# Varying a nanobody against a bacterial DUF5076 protein

The starting design is a nanobody (VHH) that rests all three CDR loops on a mostly helical patch of a bacterial DUF5076 domain-containing protein. Every structure and binding effect here is a computational prediction, with no experimental measurement behind it.

Target sequence: MHACPIPDAVLADDDAVEMLRVWTAEKTMYCSMKVGMYQETRKVSEEAVWGVILADVARQVSDALRQAYPDTETDSLAMVRDHFLNELRAPSLLSTEDAPPQCH

Starting nanobody: QWQLVESGGGLVQAGGSLRLSCTASGFISRLLIVGWYRQTAGNEREWVAAIDIGGGTNYADSVKGRFTISRDNAKNTVYLQMNSLKPEDTAVYYCAAEDLFDPFGSGTPDYWGQGTPVTVSS

This is the structural model for those sequences.
Amino acid sequence: MHACPIPDAVLADDDAVEMLRVWTAEKTMYCSMKVGMYQETRKVSEEAVWGVILADVARQVSDALRQAYPDTETDSLAMVRDHFLNELRAPSLLSTEDAPPQCH
Amino acid sequence: QWQLVESGGGLVQAGGSLRLSCTASGFISRLLIVGWYRQTAGNEREWVAAIDIGGGTNYADSVKGRFTISRDNAKNTVYLQMNSLKPEDTAVYYCAAEDLFDPFGSGTPDYWGQGTPVTVSS
């Protein structure tokens, strides 16, 4: 099992919340997510909150890629963004036809 | 930490208009709720208006139809358009915000600006 470590700042905060956990296993993606918290506790658009969270993940992944591979000429954020938007228009994963719902 | 800066306050005659602005040190579109409060001397801060991350707006009854809150993400600014101003609107106006990454928020703002005074003369 190849799990990412929990950041020290998260371990230090008794109120920390895990919003999303994503795995690749058995040639597919599995995830669990805390859905509804902002809708129920804060009465705001949950979709807008998730949009910000996912955008921040994309920026952090892009920053990590640039840091790990500084000699590439790739605009990591632009590439991540463009592929993300393309997948939303033409999804390549058919999780509802051939597999049970995997996110919760 | 978030820093909020208000501008646009001043002196205006009754019936007039002002537009207040609030800018933030981070992207204002990432704040869960941004709102305006006002305070007269010797009184508690009174909530005026709010805009949430999804664009939903709410107003205190005393300002409905006269005040409009809006957000311009490109300018990183939340506005309070105050029309048909009355002497009763005289106060120090504060921009305040609730953090996206505080999922157990108290229902009160986490961050406050310094305030911008508004005086409406009769």

Residues are numbered sequentially along each chain. The binder's L32, I53 and L100 cover a largely nonpolar surface formed by target Y38, V44, A48, V49 and V52. Binder R30 and E98 form salt bridges with target D56 and R42, respectively. Each mutant is compared with its parent, the best design so far.

## The CDR1 and CDR3 edges

S29→W changes a CDR1 serine that only grazes target V52. The calculation strongly disfavors this mutant, and the parent stays. No reliable binding pose emerges, so the reason is uncertain, but tryptophan may be too bulky for this part of the loop.

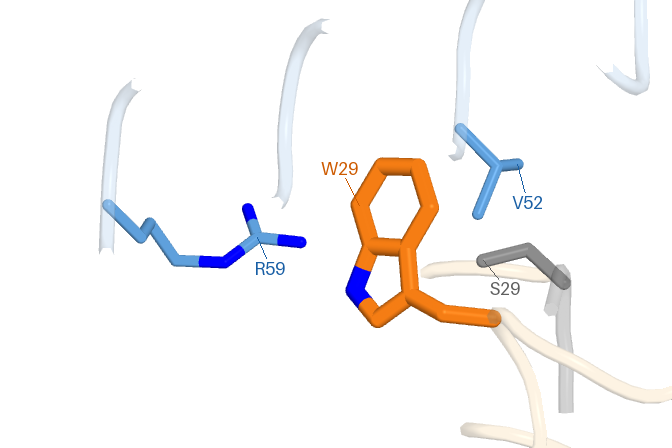
S29→W laid onto the parent's pose, with the old side chain gray, the new one orange, and target V52 and R59 blue. In every panel, a dashed line is a polar contact in that particular model; only those that persist from model to model count as bonds in the text.

F104→N replaces a CDR3 ring that lies against target loop residues D15 and V17. It is disfavored and is not kept. The mutant cannot be placed with confidence; a small polar amide probably makes a poor substitute for the ring's broad packing surface.

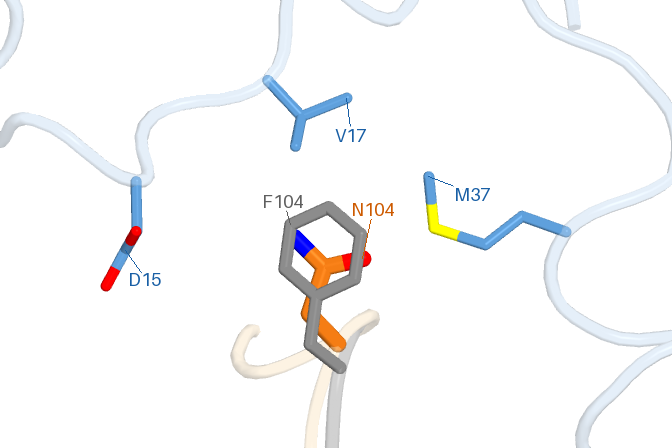
F104→N with target D15, V17 and M37.

## Around target A48, V52 and D56

R30→W removes a CDR1 arginine that touches target V52 and pairs with D56, close to the like-charged R59. The calculation has no clear preference, so R30 stays. Tryptophan packs against V52 and D56, while binder L100 loses contact with target V49. New packing and less repulsion may offset the lost salt bridge.

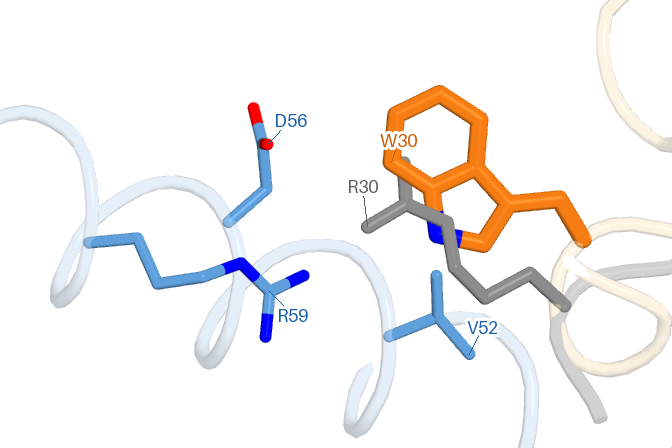
R30→W with target V52, D56 and R59.

In CDR2, I53→M alters a residue nestled against target V44, A48 and V49. This mutation is strongly disfavored. The model finds no dependable pose. Since methionine is also nonpolar, the site seems to depend on isoleucine's compact, branched shape.

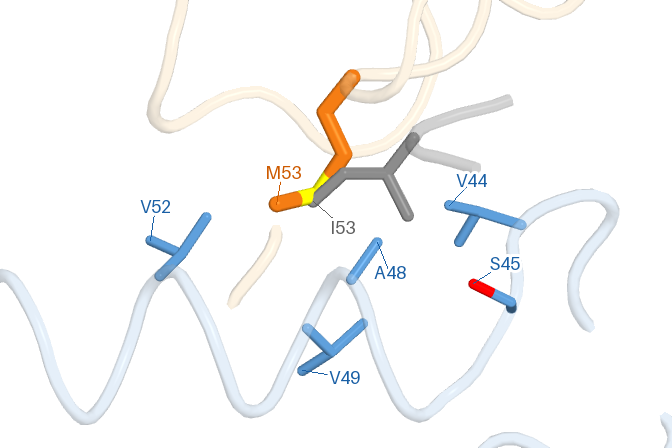
Binder I53→M with target V44, A48 and V49.

R30→K puts a different positive side chain where arginine meets target V52 and D56. The result is essentially a tie, leaving the parent in place. Lysine reproduces the packing, the salt bridge and the proximity to target R59, which likely explains why little changes.

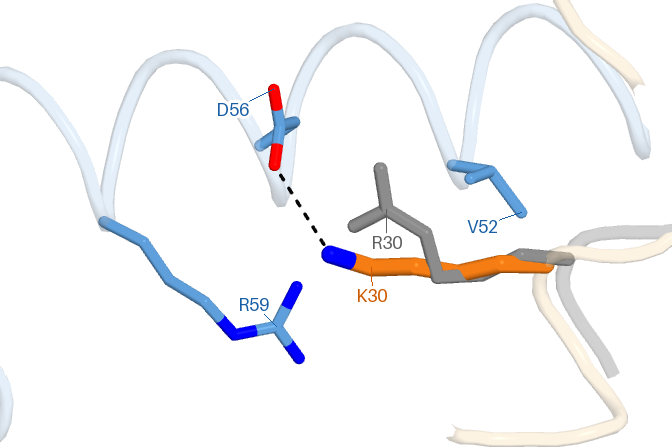
R30→K beside target V52, D56 and R59.

I53→Y brings an aromatic ring to the binder's contact with target V44, A48 and V49. The calculation disfavors it by a wide margin and yields no convincing pose. Together with the methionine mutant, this suggests a close fit that accepts neither extra length nor extra bulk.

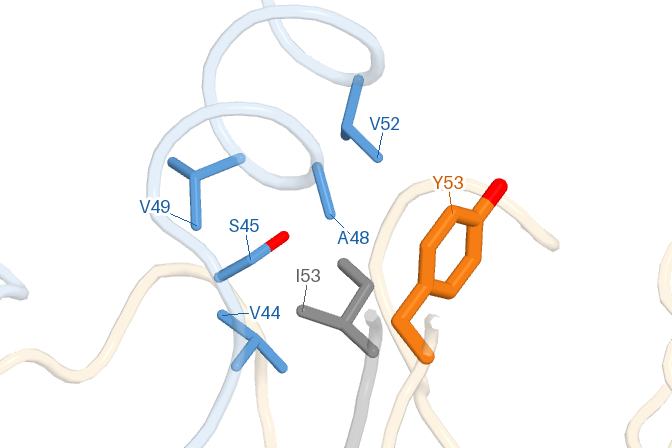
Binder I53→Y with target V44, A48 and V49.

## Around target Y38, R42 and V44

L100→M changes a CDR3 leucine that contacts target Y38, V49 and V52 and hydrogen-bonds to Y38 through its backbone. The mutant is neither favored nor disfavored, and leucine remains. Methionine keeps the hydrogen bond and the valine contacts but loses the packing on Y38. Preserving most of the arrangement appears sufficient here.

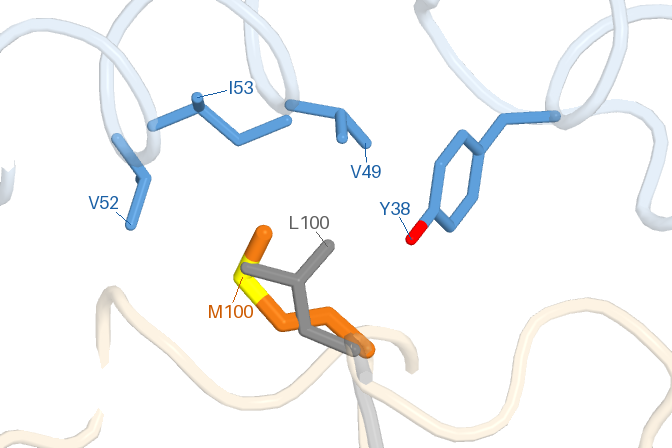
L100→M with target Y38, V49, V52 and I53.

L32→W enlarges a CDR1 residue seated against target Y38, R42 and V44. It is heavily disfavored by the calculation. No trustworthy pose results, plausibly because an indole ring cannot fit the space that leucine fills.

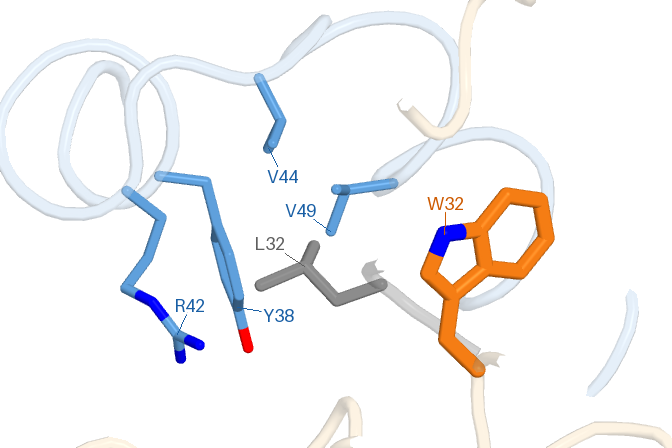
L32→W laid onto the parent's pose, with target Y38, R42, V44 and V49.

G105→R adds a long, charged side chain where CDR3 just brushes target R42. The calculation rates it level with the parent, which is retained. Arginine forms a salt bridge with target D15, but the backbone hydrogen bond from binder D102 to target R42 disappears. A gain at one position may be cancelled by a loss elsewhere.

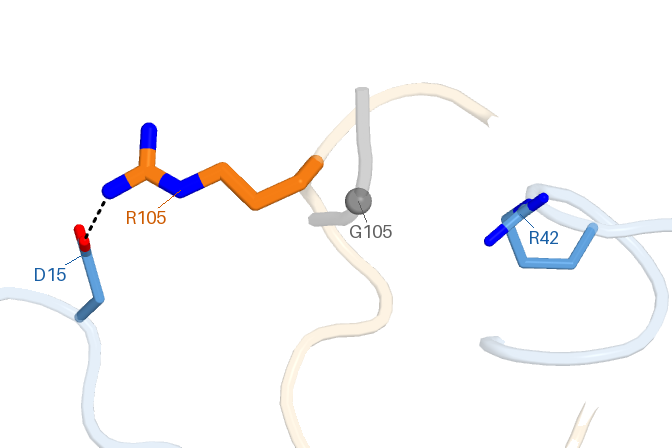
G105→R with target D15 and R42.

D99→T removes a negative charge from a CDR3 position in marginal contact with target R42. The effect is negligible, and the mutation is left behind. Threonine makes no lasting target contact, and binder L100 no longer packs against target V49. The aspartate presumably contributes little to the interface.

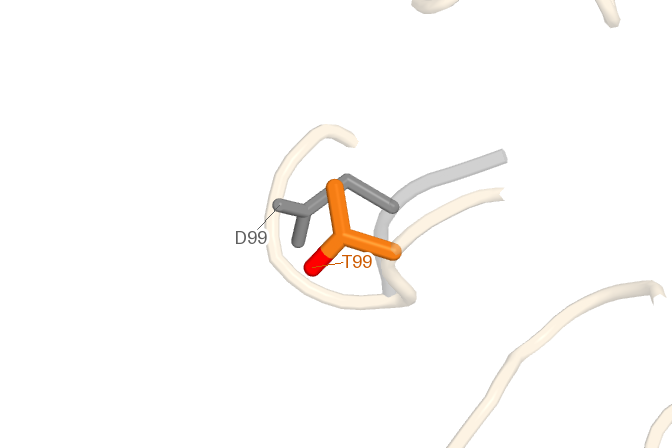
D99→T, with no target residue near enough to draw.

L32→D places a carboxylate where leucine meets target Y38, R42 and V44. The calculation strongly disfavors the change, and the mutant has no well-defined pose. Although aspartate could in principle pair with R42, losing nonpolar packing and partly burying a charge probably cost much more.

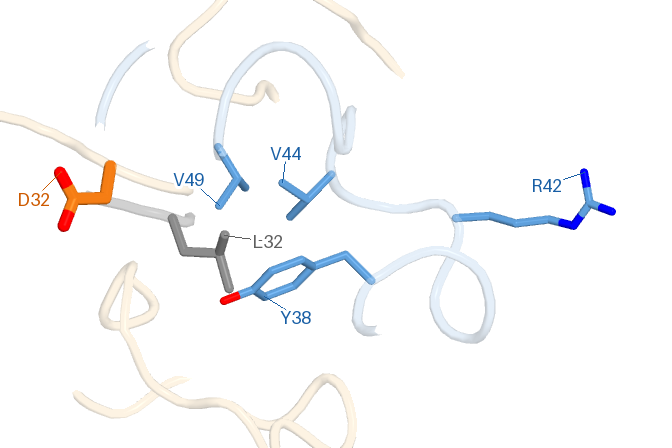
L32→D with target Y38, R42, V44 and V49.

D102→G strips the side chain from a CDR3 residue whose backbone hydrogen-bonds to target R42. It comes out about even, so the parent stands. Glycine has no persistent target contact; meanwhile binder F104 gains contact with target Y38, and binder P103 loses target M37. The loop may be settling into a different but comparable arrangement.

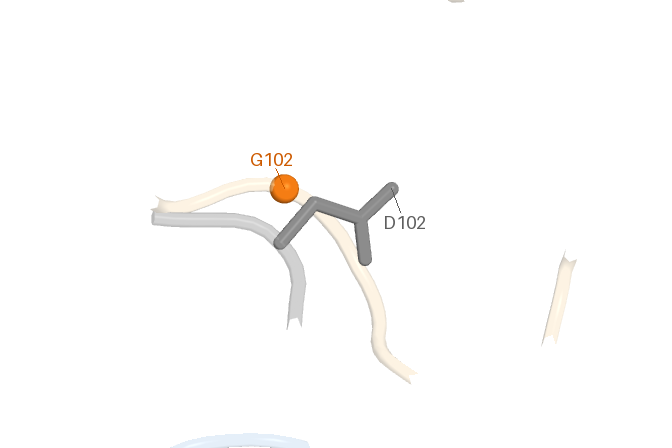
D102→G, with no target residue within drawing range.

I33→H swaps a CDR1 isoleucine resting on target V44 for a polar ring. The calculation favors this mutant, which becomes the parent. Histidine only skims target R42 and V44, and binder L100 loses its contact with target V49. These contacts do not explain the gain, though a polar residue may suit the surroundings of R42 better.

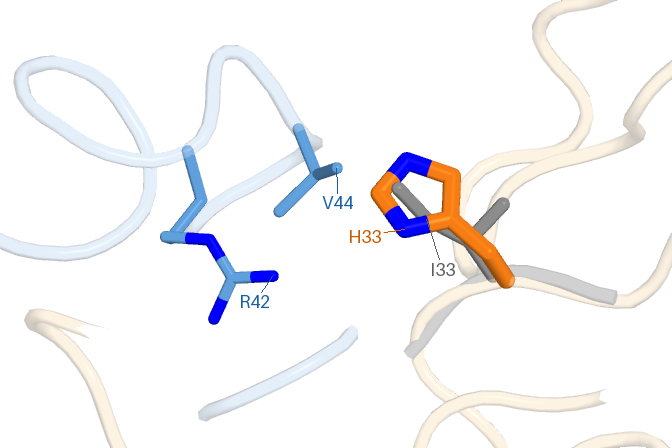
I33→H with target R42 and V44.

With H33 in place, D102→S puts a small hydroxyl side chain at the position whose backbone bonds to target R42. The calculation is indifferent, and D102 stays. Serine retains only a glancing contact with R42. As with glycine, the result suggests that neither the charge nor that hydrogen bond is essential.

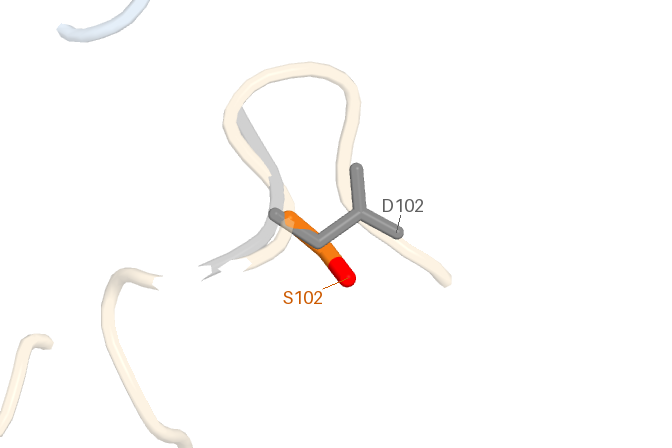
D102→S, with no target residue close enough to show.

L32→V shortens the binder side chain lying against target Y38, R42 and V44. The mutant is disfavored, so leucine is kept. Valine still meets R42 and V44 but no longer reaches Y38. Taken with tryptophan and aspartate, it points to a need for both nonpolar character and roughly leucine's length.

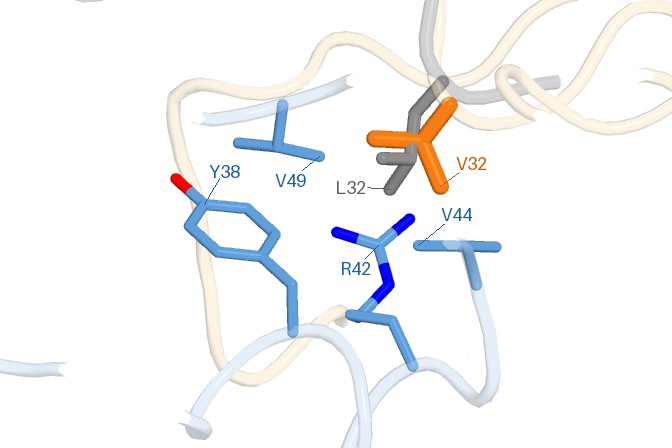
L32→V with target Y38, R42, V44 and V49.

## CDR3 and CDR1 along the target helices

F101→Y adds a hydroxyl to a CDR3 ring that lightly touches target Y38. This mutation is favored by the calculation and joins H33 in the parent. Tyrosine packs against the target's I53 and D56 and hydrogen-bonds to D56. The hydroxyl likely anchors the ring where it can lie against the helix.

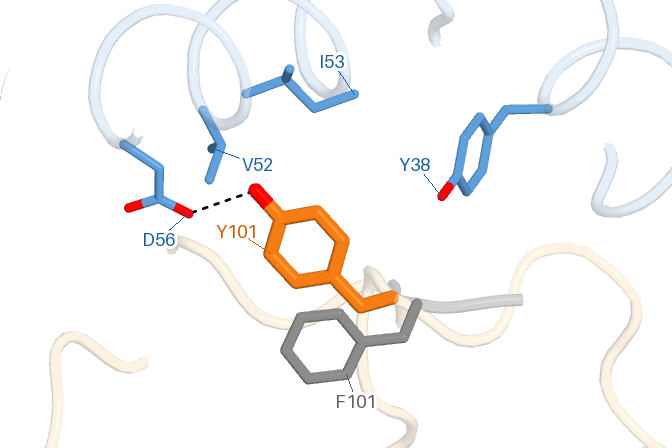
F101→Y with target Y38, V52, I53 and D56.

H33→R replaces the CDR1 histidine, loosely in touch with target R42 and V44, with a longer, positive side chain. The calculation favors it, and it is carried forward. Arginine hydrogen-bonds to the backbone of target R42. That bond apparently outweighs the cost of bringing like charges close together.

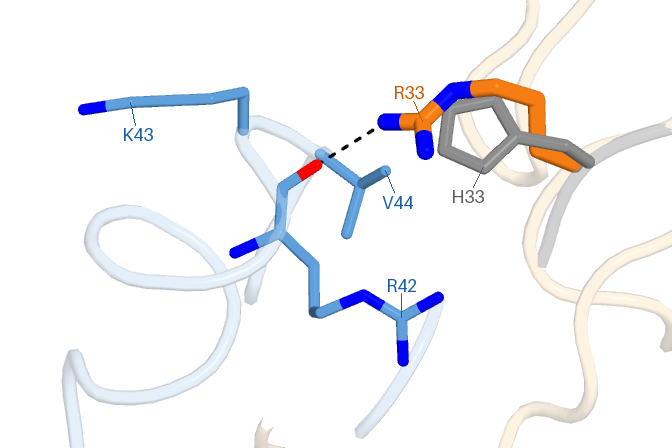
H33→R with target R42, K43 and V44.

## The interface as a whole

The best design of the series is I33→R/F101→Y relative to the start. The calculation strongly favors it over the starting nanobody, although its modelled interface is only moderately certain.

Its sequence: QWQLVESGGGLVQAGGSLRLSCTASGFISRLLRVGWYRQTAGNEREWVAAIDIGGGTNYADSVKGRFTISRDNAKNTVYLQMNSLKPEDTAVYYCAAEDLYDPFGSGTPDYWGQGTPVTVSS

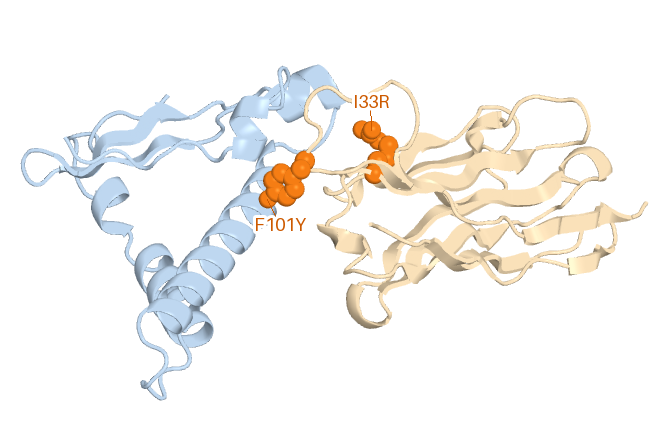
The whole complex, with the target pale blue, the binder pale orange and the I33→R/F101→Y side chains as orange spheres.

The predictions favor a binder that covers the target's nonpolar patch with closely fitted aliphatic side chains. That means leucine at binder position 32, reaching target Y38 and V44, and isoleucine at 53, against target V44, A48 and V49. Position 100 accepts leucine or methionine, and phenylalanine is preferred to asparagine at 104, beside target V17.

Around this core, the predictions favor well-placed hydrogen-bond donors: tyrosine at 101 for target D56, and arginine at 33 for the backbone of target R42. Salt bridges seem less decisive where tested, since removing one at binder position 30 or adding one at 105 changes little. Positions 99 and 102 also tolerate the substitutions tried. The changes to avoid, by these calculations, are tryptophan at 29, a bulky, charged or shorter residue at 32, and a longer or aromatic one at 53.